The target was a GNAT family acetyltransferase from Lachnospiraceae.

Target sequence: MITDHNLPLNYIKKENLTGSYQGMRFMFTKEEEGLLVYIWPEPYCFEKTEDAKKTAKLFDFSEEGKLAAIDWMNEQYQARKSEWQSAVDY

Starting nanobody, numbered sequentially along the chain: QVQLVESGGRLVQTGGSLRLSCAASGDIFSIDRIGWFRQAPGKEREFVAAIFWSGGLSYYADSVAGRFTISRDNAKNTVALQMNSLKPEDTAIYYCAARLKDPYNRRWDYWGQGTQVTVSS

This is the structural model for those sequences.
Amino acid sequence: MITDHNLPLNYIKKENLTGSYQGMRFMFTKEEEGLLVYIWPEPYCFEKTEDAKKTAKLFDFSEEGKLAAIDWMNEQYQARKSEWQSAVDY
Amino acid sequence: QVQLVESGGRLVQTGGSLRLSCAASGDIFSIDRIGWFRQAPGKEREFVAAIFWSGGLSYYADSVAGRFTISRDNAKNTVALQMNSLKPEDTAIYYCAARLKDPYNRRWDYWGQGTQVTVSS
């Protein structure tokens, strides 16, 4: 599961932070004075992935909002697991 | 070089529904996303919802998530905000805004004139 390791708000305040978890890519951004989180399936980066494959959700830009974002990402991972697992097939 | 015109604001009762429309013209191929913002008297303008112009990806402020839906009309260069389960705290001037495709500029540079929404108890 995704945890709150190496997801510092002070970094996200200035730079987009991208990562992946078992076929699900994610990006944290500061937008609209909040924490805007995108998720999409591998294998392509944000710019090369169709918008139709992306999901976005806005949270408060705070430690509480970050924890809520992580919970949401883990829920999305479990609810759509076949989508993420299919993305890593060869 | 983008022009935005809002319409549809009016008085509605608590629990009611309302659909706002935003018509975009001018350099519409430069648009990255369209957003709705609102400003109540004596308050700062706040984000409501946004939709990407090309792919239709959307996101919402927590205060409206599940009640409001932003959508794009494929044929008419318009963006709609469907507002359901309206509350008195939704009373505000609603503004449509455009953000252009620019990797170095994340500002909402173009704004409409606003349309008034009033939700009575």

All structures and binding outcomes described here were computational predictions, not measurements.

## Design 1: W108Y

Given W108Y in CDR3, the binder was predicted to bind better than the starting nanobody. The tryptophan had packed against E32, in a target loop, and formed a hydrogen bond with it. Tyrosine did both as well, so the contacts did not explain the gain. This design became the template, the best so far and the basis for further substitutions.

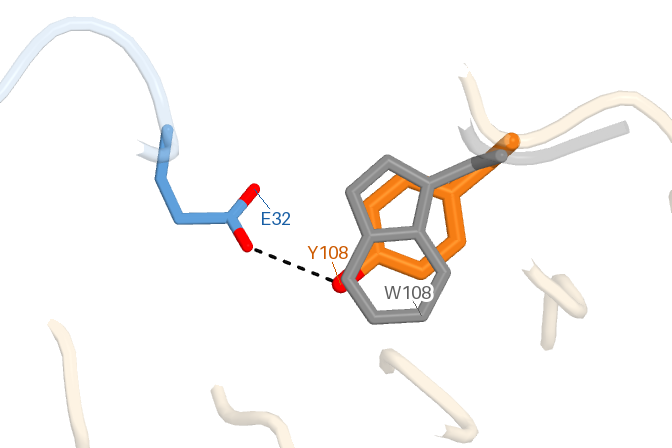
W108Y beside target E32, with the old side chain in gray, the new one in orange and target residues in blue. Only one of the repeated predictions is pictured each time, with dashes for its possible hydrogen bonds; the discussion ignores those that don't recur across predictions.

## Design 2: Y59G/R99K

Introduced into the template, Y59G/R99K produced a large loss in predicted binding. In CDR2, Y59 had hydrogen-bonded to target E32 and packed against E32, L36 and A56. In CDR3, R99 had formed a salt bridge with target E31. The variant could not be placed reliably on the target. Lysine preserved the charge whereas glycine removed an entire side chain, making Y59G the likelier cause, although this design did not separate them.

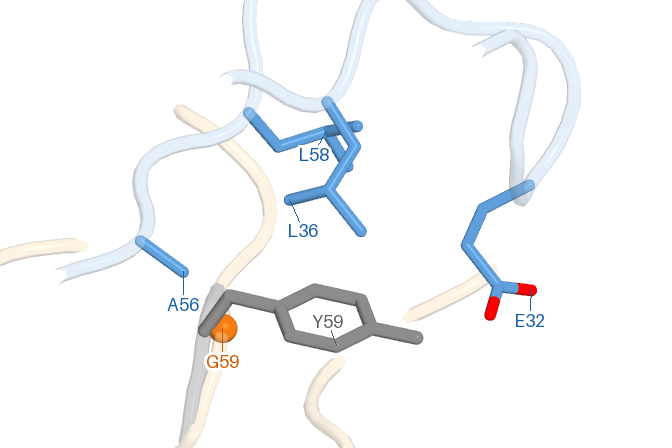
Y59G laid onto the template's pose, with target E32, L36, A56 and L58.

## Design 3: S58A

For S58A in CDR2, predicted binding was on a par with the template. Serine and alanine each only grazed target A56, which suggested that the serine hydroxyl added little. The template was kept.

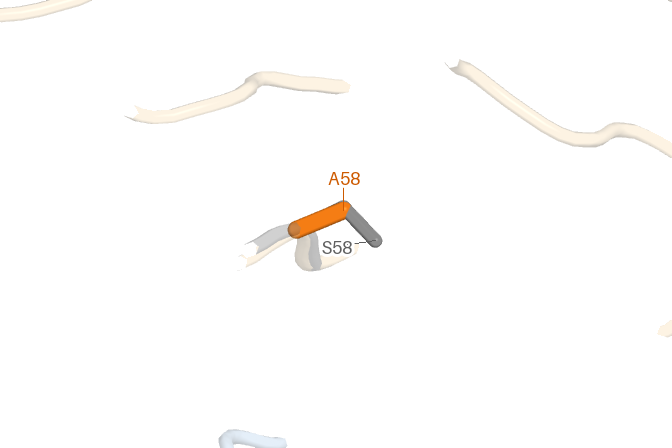
S58A, with no target residue near enough to be drawn.

## Design 4: Y59F/Y108R

Set against the template, Y59F/Y108R was far inferior in predicted binding. Both tyrosines had packed against target E32 and hydrogen-bonded to it. Phenylalanine lacked the hydroxyl, and arginine replaced a rigid ring with a flexible, charged chain. Although a positive charge might seem suited to a glutamate, no credible complex emerged, and either substitution could have been responsible.

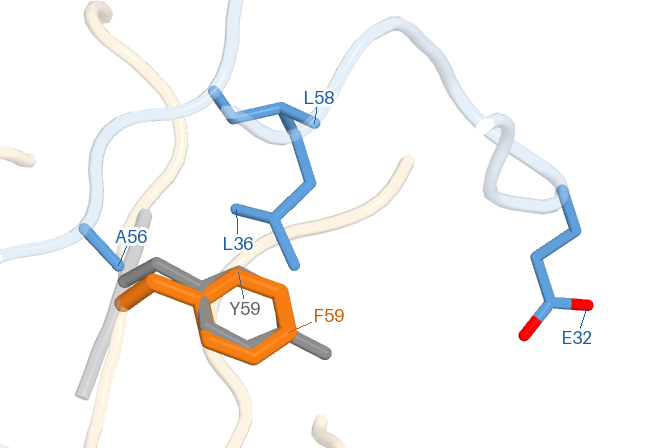
Y59F with target E32, L36, A56 and L58.

## Design 5: S58G

For predicted binding, S58G was neutral. Glycine, like serine and alanine, made only marginal contact with target A56. Binder position 58 thus appeared indifferent among these small residues, and the serine stayed.

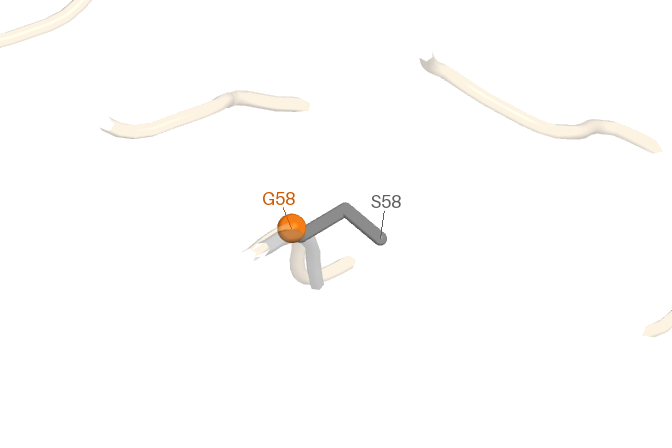
S58G, with no target residue within drawing range.

## Design 6: Y59M

Relative to the template, Y59M strongly disfavored complex formation in the prediction, leaving no dependable binding pose. Methionine was hydrophobic enough in principle for target L36 and A56, but offered neither a flat ring nor a hydroxyl for target E32. As a lone substitution, it showed that changing Y59 was enough to upset the modelled interface.

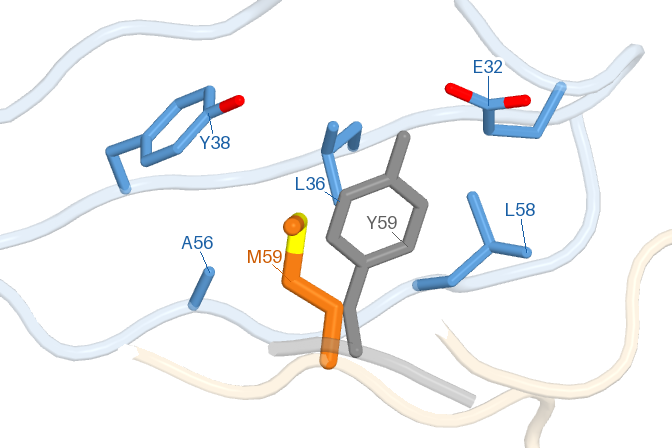
Y59M with target E32, L36, Y38, A56 and L58.

## Design 7: G55P/R99Y

With G55P/R99Y, the binder was expected to bind far worse. In CDR2, proline packed against D51 of a target helix, which glycine had only brushed. Y99 made a hydrogen bond to target E31 in place of the salt bridge. Binder R33 paired with E31 instead, while framework F47 and CDR2 Y59 moved from target E32 to E33. The lost charge or a proline-stiffened loop might have outweighed the new contacts.

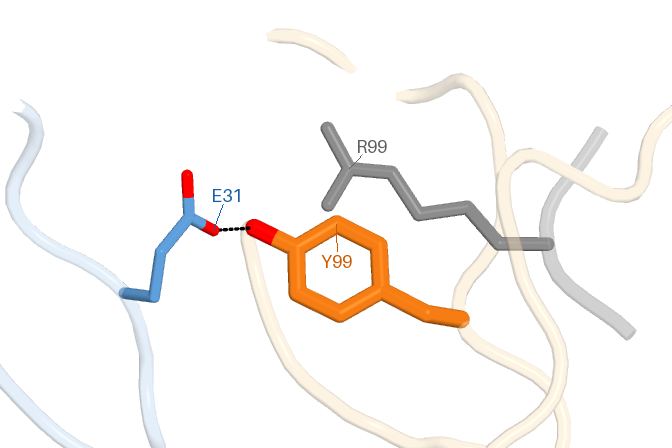
R99Y beside target E31.

## Design 8: S58A/Y59F

S58A/Y59F brought a large drop in computed binding. A58 stayed peripheral, but F59 lost its hold on target E32 and A56, packing only against L36. Binder F47 also left E32, Y108 lost its hydrogen bond there, and R106 lost its salt bridge to target E31, although binder R33 gained one. Because S58A alone had been neutral, the result pointed to Y59F, suggesting that the tyrosine hydroxyl helped organize the surrounding interface.

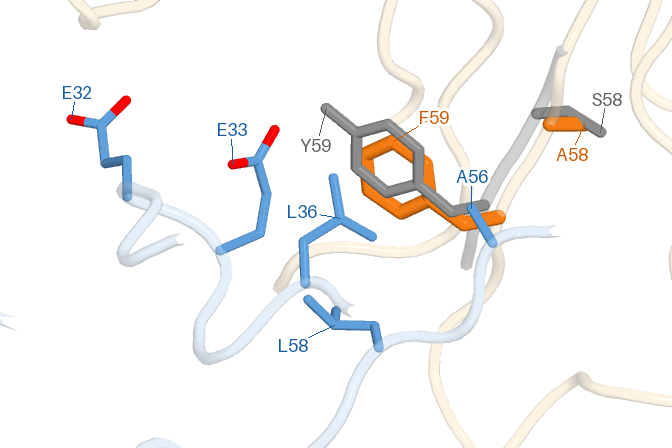
S58A/Y59F with target E32, E33, L36, A56 and L58.

## Design 9: G55H/R99H

The prediction for G55H/R99H was a large loss relative to the template, with no trustworthy pose. Histidine added bulk where glycine had sat at the edge of target D51. At position 99, it was shorter than arginine and likely to be mostly uncharged, a poor partner for target E31. The two effects could not be disentangled.

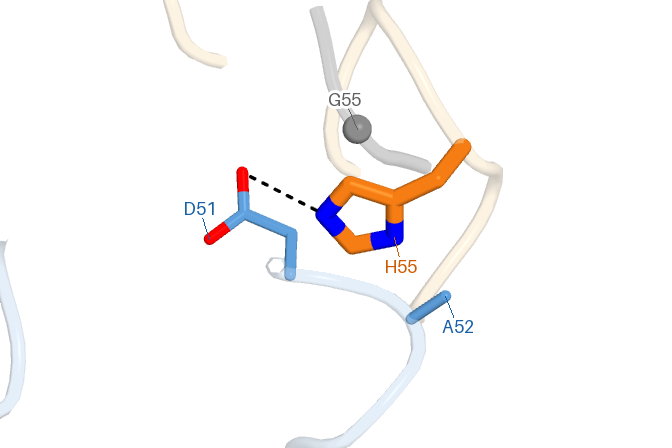
G55H near target D51 and A52.

## Design 10: F52Y/Y108F

Compared with the template, F52Y/Y108F was superior in predicted binding. In CDR2, Y52 kept the phenylalanine's packing against Y38, on a target strand, and added a hydrogen bond to it. F108 no longer packed against target E32 but held it through a backbone hydrogen bond. Binder F47 and Y59 shifted from target E32 to E33. The new bond to Y38 was a plausible source of the gain, though neither substitution was tested alone. Both were carried forward in the new template.

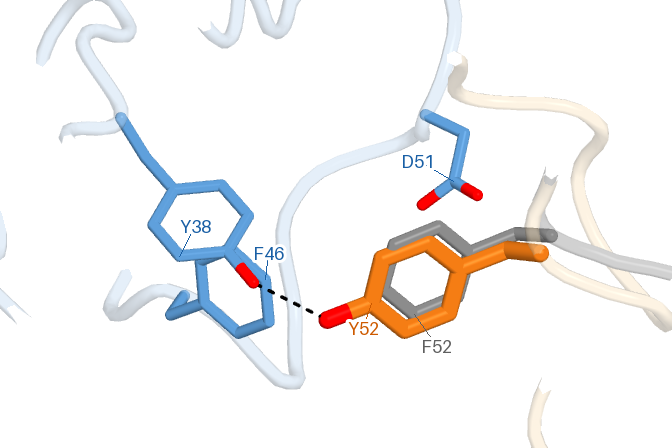
F52Y with target Y38, F46 and D51.

## Design 11: G55N/L57I

G55N/L57I was strongly detrimental to predicted binding. N55 packed against target D51 and hydrogen-bonded to it. However, L57 in CDR2 had reached target Y38, D51, K54, T55 and A56, whereas isoleucine met only K54. Binder R106 also exchanged its hydrogen bond to target N16 for a salt bridge with E31. Isoleucine branches closer to the backbone and may have fitted the site poorly, but the loss of glycine's flexibility could also have mattered.

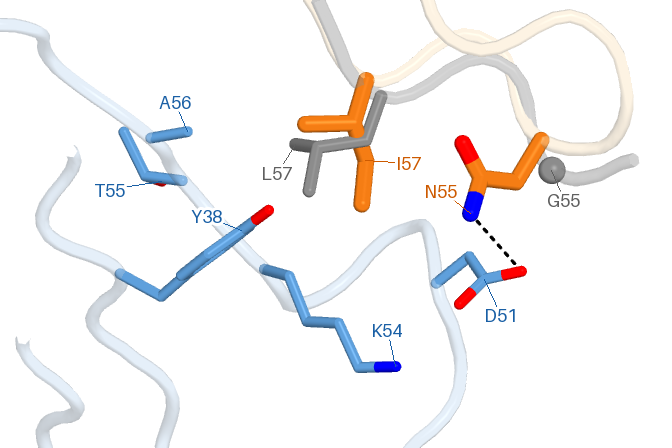
G55N/L57I with target Y38, D51, K54, T55 and A56.

## Design 12: Y52R/G55L

In the model, Y52R/G55L weighed heavily against complex formation. R52 abandoned target Y38 to pack against F46 and D51, forming a salt bridge with D51 but lying close to the like charge of target K54. L55 only skimmed D51, and binder F47 and Y59 returned from target E33 to E32. The salt bridge apparently could not offset some combination of lost aromatic packing, charge repulsion and added bulk at position 55.

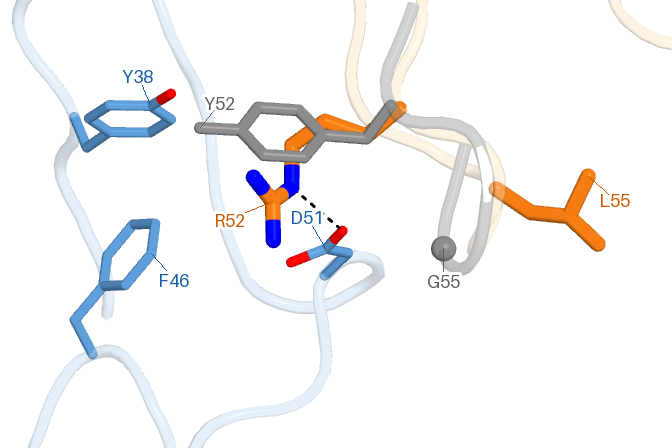
Y52R/G55L with target Y38, F46 and D51.

## Design 13: G56A

Given G56A in CDR2, the binder was predicted to bind better. Glycine had scarcely reached target D51, whereas alanine packed against both D51 and A52 in the helix. Nearby, binder S54 gained packing and a hydrogen bond with D51. The added methyl group probably filled a small gap and settled the loop against the helix. This design became the template.

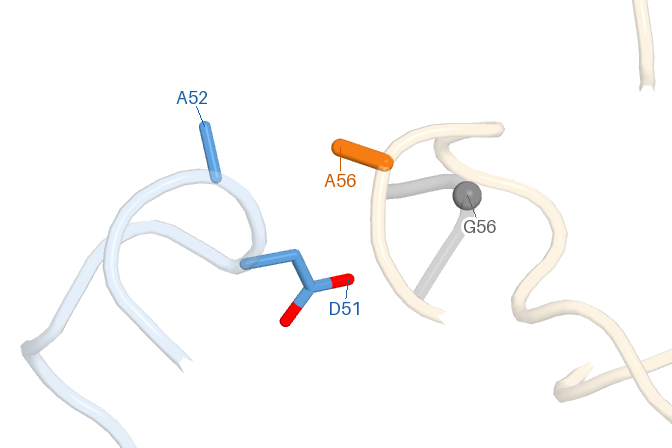
G56A beside target D51 and A52.

## Design 14: R99H/R107E

Introduced into CDR3 of the template, R99H/R107E produced a loss in predicted binding. The salt bridge from R99 to target E31 disappeared, as did the slight contact between R107 and target E32, and neither new residue engaged the target consistently. Both substitutions made the loop less positive, which probably suited the target's acidic E31–E33 stretch poorly.

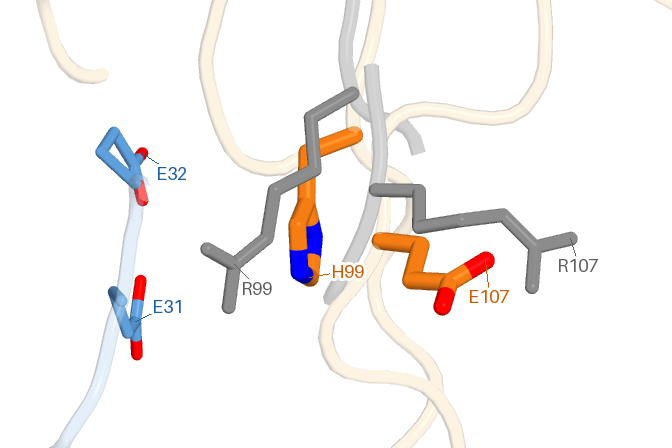
R99H/R107E with target E31 and E32.

## Design 15: R99K/F108Y

For R99K/F108Y, the computed result was parity with the template. K99 formed salt bridges with target E31 and E32, and Y108 packed against E32 and hydrogen-bonded to it. Binder R33 paired with target E31, while binder F47 and Y59 switched from E33 to E32. These extra contacts brought no net benefit, so the template was retained. Lysine's acceptance here suggested that charge mattered more than arginine's shape, and strengthened the case against Y59G in design 2.

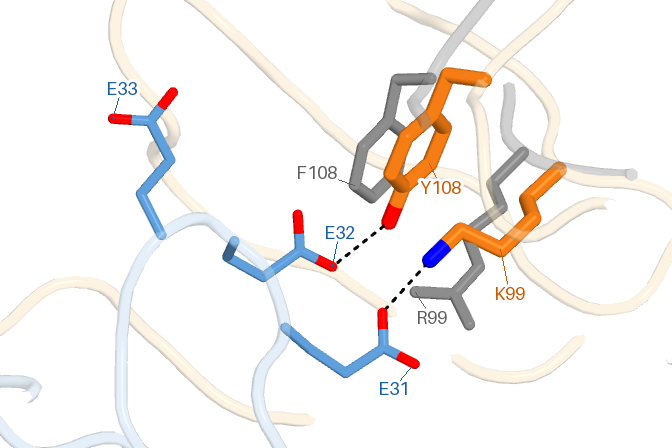
R99K/F108Y with target E31, E32 and E33.

## Design 16: R33H

Set against the template, R33H in CDR1 was inferior in predicted binding. Arginine had only lightly touched target L36 and Y38, and histidine grazed Y38 alone. The larger changes lay elsewhere: binder L57 lost its packing on target D51, and R106 its hydrogen bond to the target K30 backbone. Binder R99 gained a salt bridge to target E33 and F108 packed against E32, without making up the difference. R33 may have acted indirectly, supporting neighboring loops or supplying charge near the glutamates.

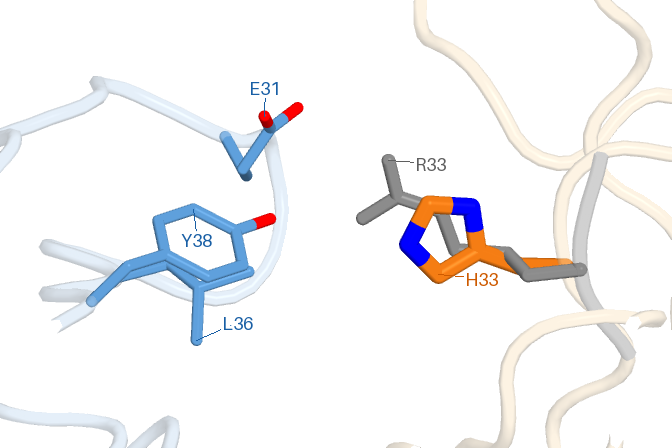
R33H with target E31, L36 and Y38.

## Design 17: L57Y/Y59R

For predicted binding, L57Y/Y59R was severely detrimental, and no reliable complex was obtained. L57 had nestled among target Y38, D51, K54 and T55, where tyrosine may have been too large. Y59 had hydrogen-bonded to target E33 and packed against E33, L36 and A56. Arginine might have complemented the glutamate but was ill suited to replace a ring on that nonpolar surface. Either change could have sufficed.

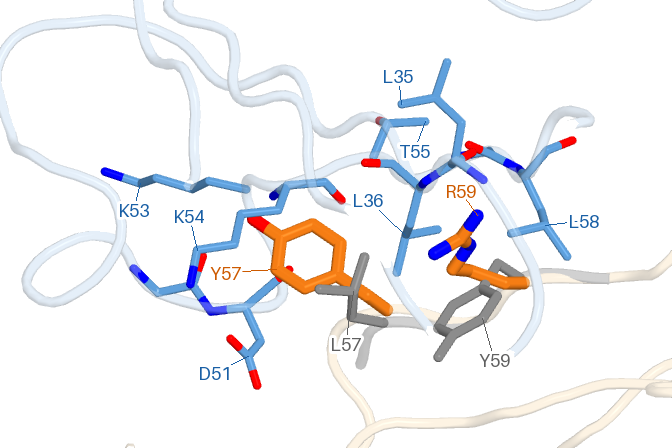
L57Y/Y59R laid onto the template's pose, with target residues including L36, D51, K54, T55 and L58.

## Design 18: L57R

Relative to the template, L57R was predicted to disfavor complex formation strongly, and its placement on the target was uncertain. A long, charged side chain replaced the compact leucine that had packed against target Y38, D51, K54 and T55. Together with the isoleucine and tyrosine variants, this suggested a site that required leucine's particular shape as well as its hydrophobicity.

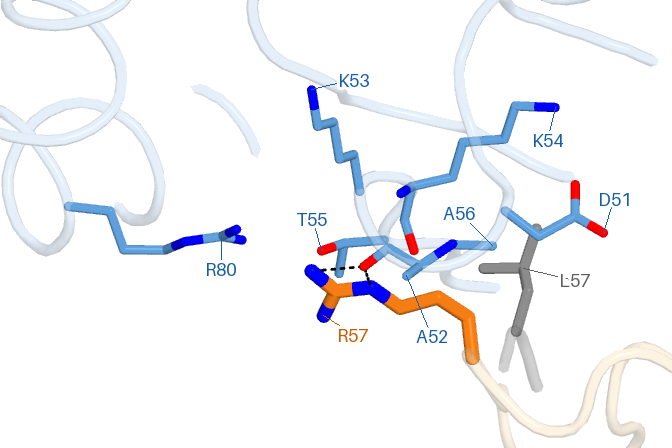
L57R with target residues including D51, A52, K54, T55 and A56.

## Design 19: S54Y

With S54Y in CDR2, the binder was expected to bind worse. Serine had packed against target D51 and hydrogen-bonded to it, whereas tyrosine made only glancing contact. Binder A56 gained a backbone hydrogen bond to D51 but lost its packing against D51 and A52. The bulky ring probably disturbed the loop's close fit to the helix, and S54 was retained.

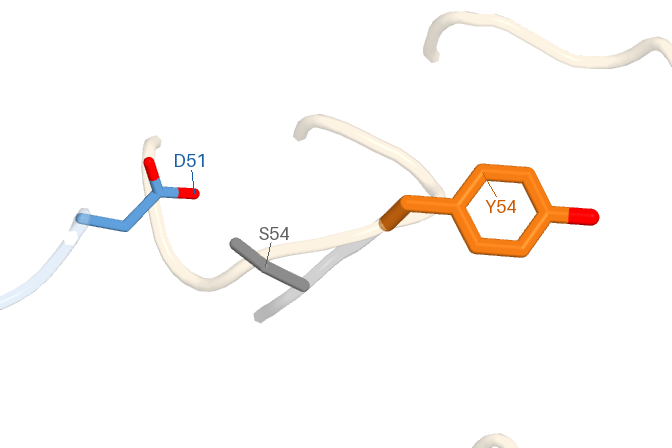
S54Y beside target D51.

## The final design and the target's preferences

The best design overall was design 13, which differed from the start by F52Y/G56A/W108F. It was predicted to bind far better than the starting nanobody, with a confidently modelled interface.

Final sequence: QVQLVESGGRLVQTGGSLRLSCAASGDIFSIDRIGWFRQAPGKEREFVAAIYWSGALSYYADSVAGRFTISRDNAKNTVALQMNSLKPEDTAIYYCAARLKDPYNRRFDYWGQGTQVTVSS

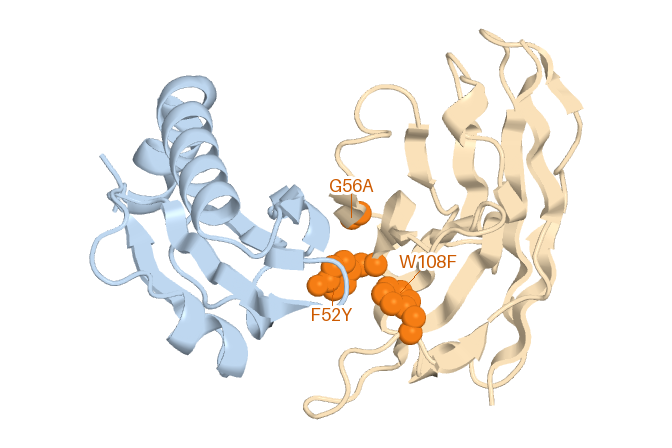
The final complex, with the target in pale blue, the binder in pale orange and the side chains that differ from the start as orange spheres.

The predictions favored a closely fitted CDR2 against the target's strands and adjoining helix. Tyrosine at binder position 59 combined a ring for target L36 and A56 with a hydroxyl for E32 or E33. Leucine at 57 packed among target Y38, D51, K54 and T55, and tyrosine at 52 offered both packing and a hydrogen bond to Y38. Against the helix at target D51 and A52, small residues were favored: serine at 54, alanine at 56 and probably glycine at 55, although that glycine was never replaced alone. Position 58 accepted serine, alanine or glycine.

Around the target's acidic E31–E33 stretch, the predictions favored arginine or lysine at binder position 99, tyrosine or phenylalanine at 108, and retention of R33. Binder F47, packed against target E33 and L58, and R106, hydrogen-bonded to target N16 and the K30 backbone, completed the interface but were never varied.

The changes to avoid, on these predictions, were replacing Y59 or L57, even with close relatives, adding bulk at 54 or 55, and removing positive charge near the glutamates. Arginine was no general remedy for this acidic surface, since every design that put it in place of an aromatic residue or leucine was predicted to bind far worse.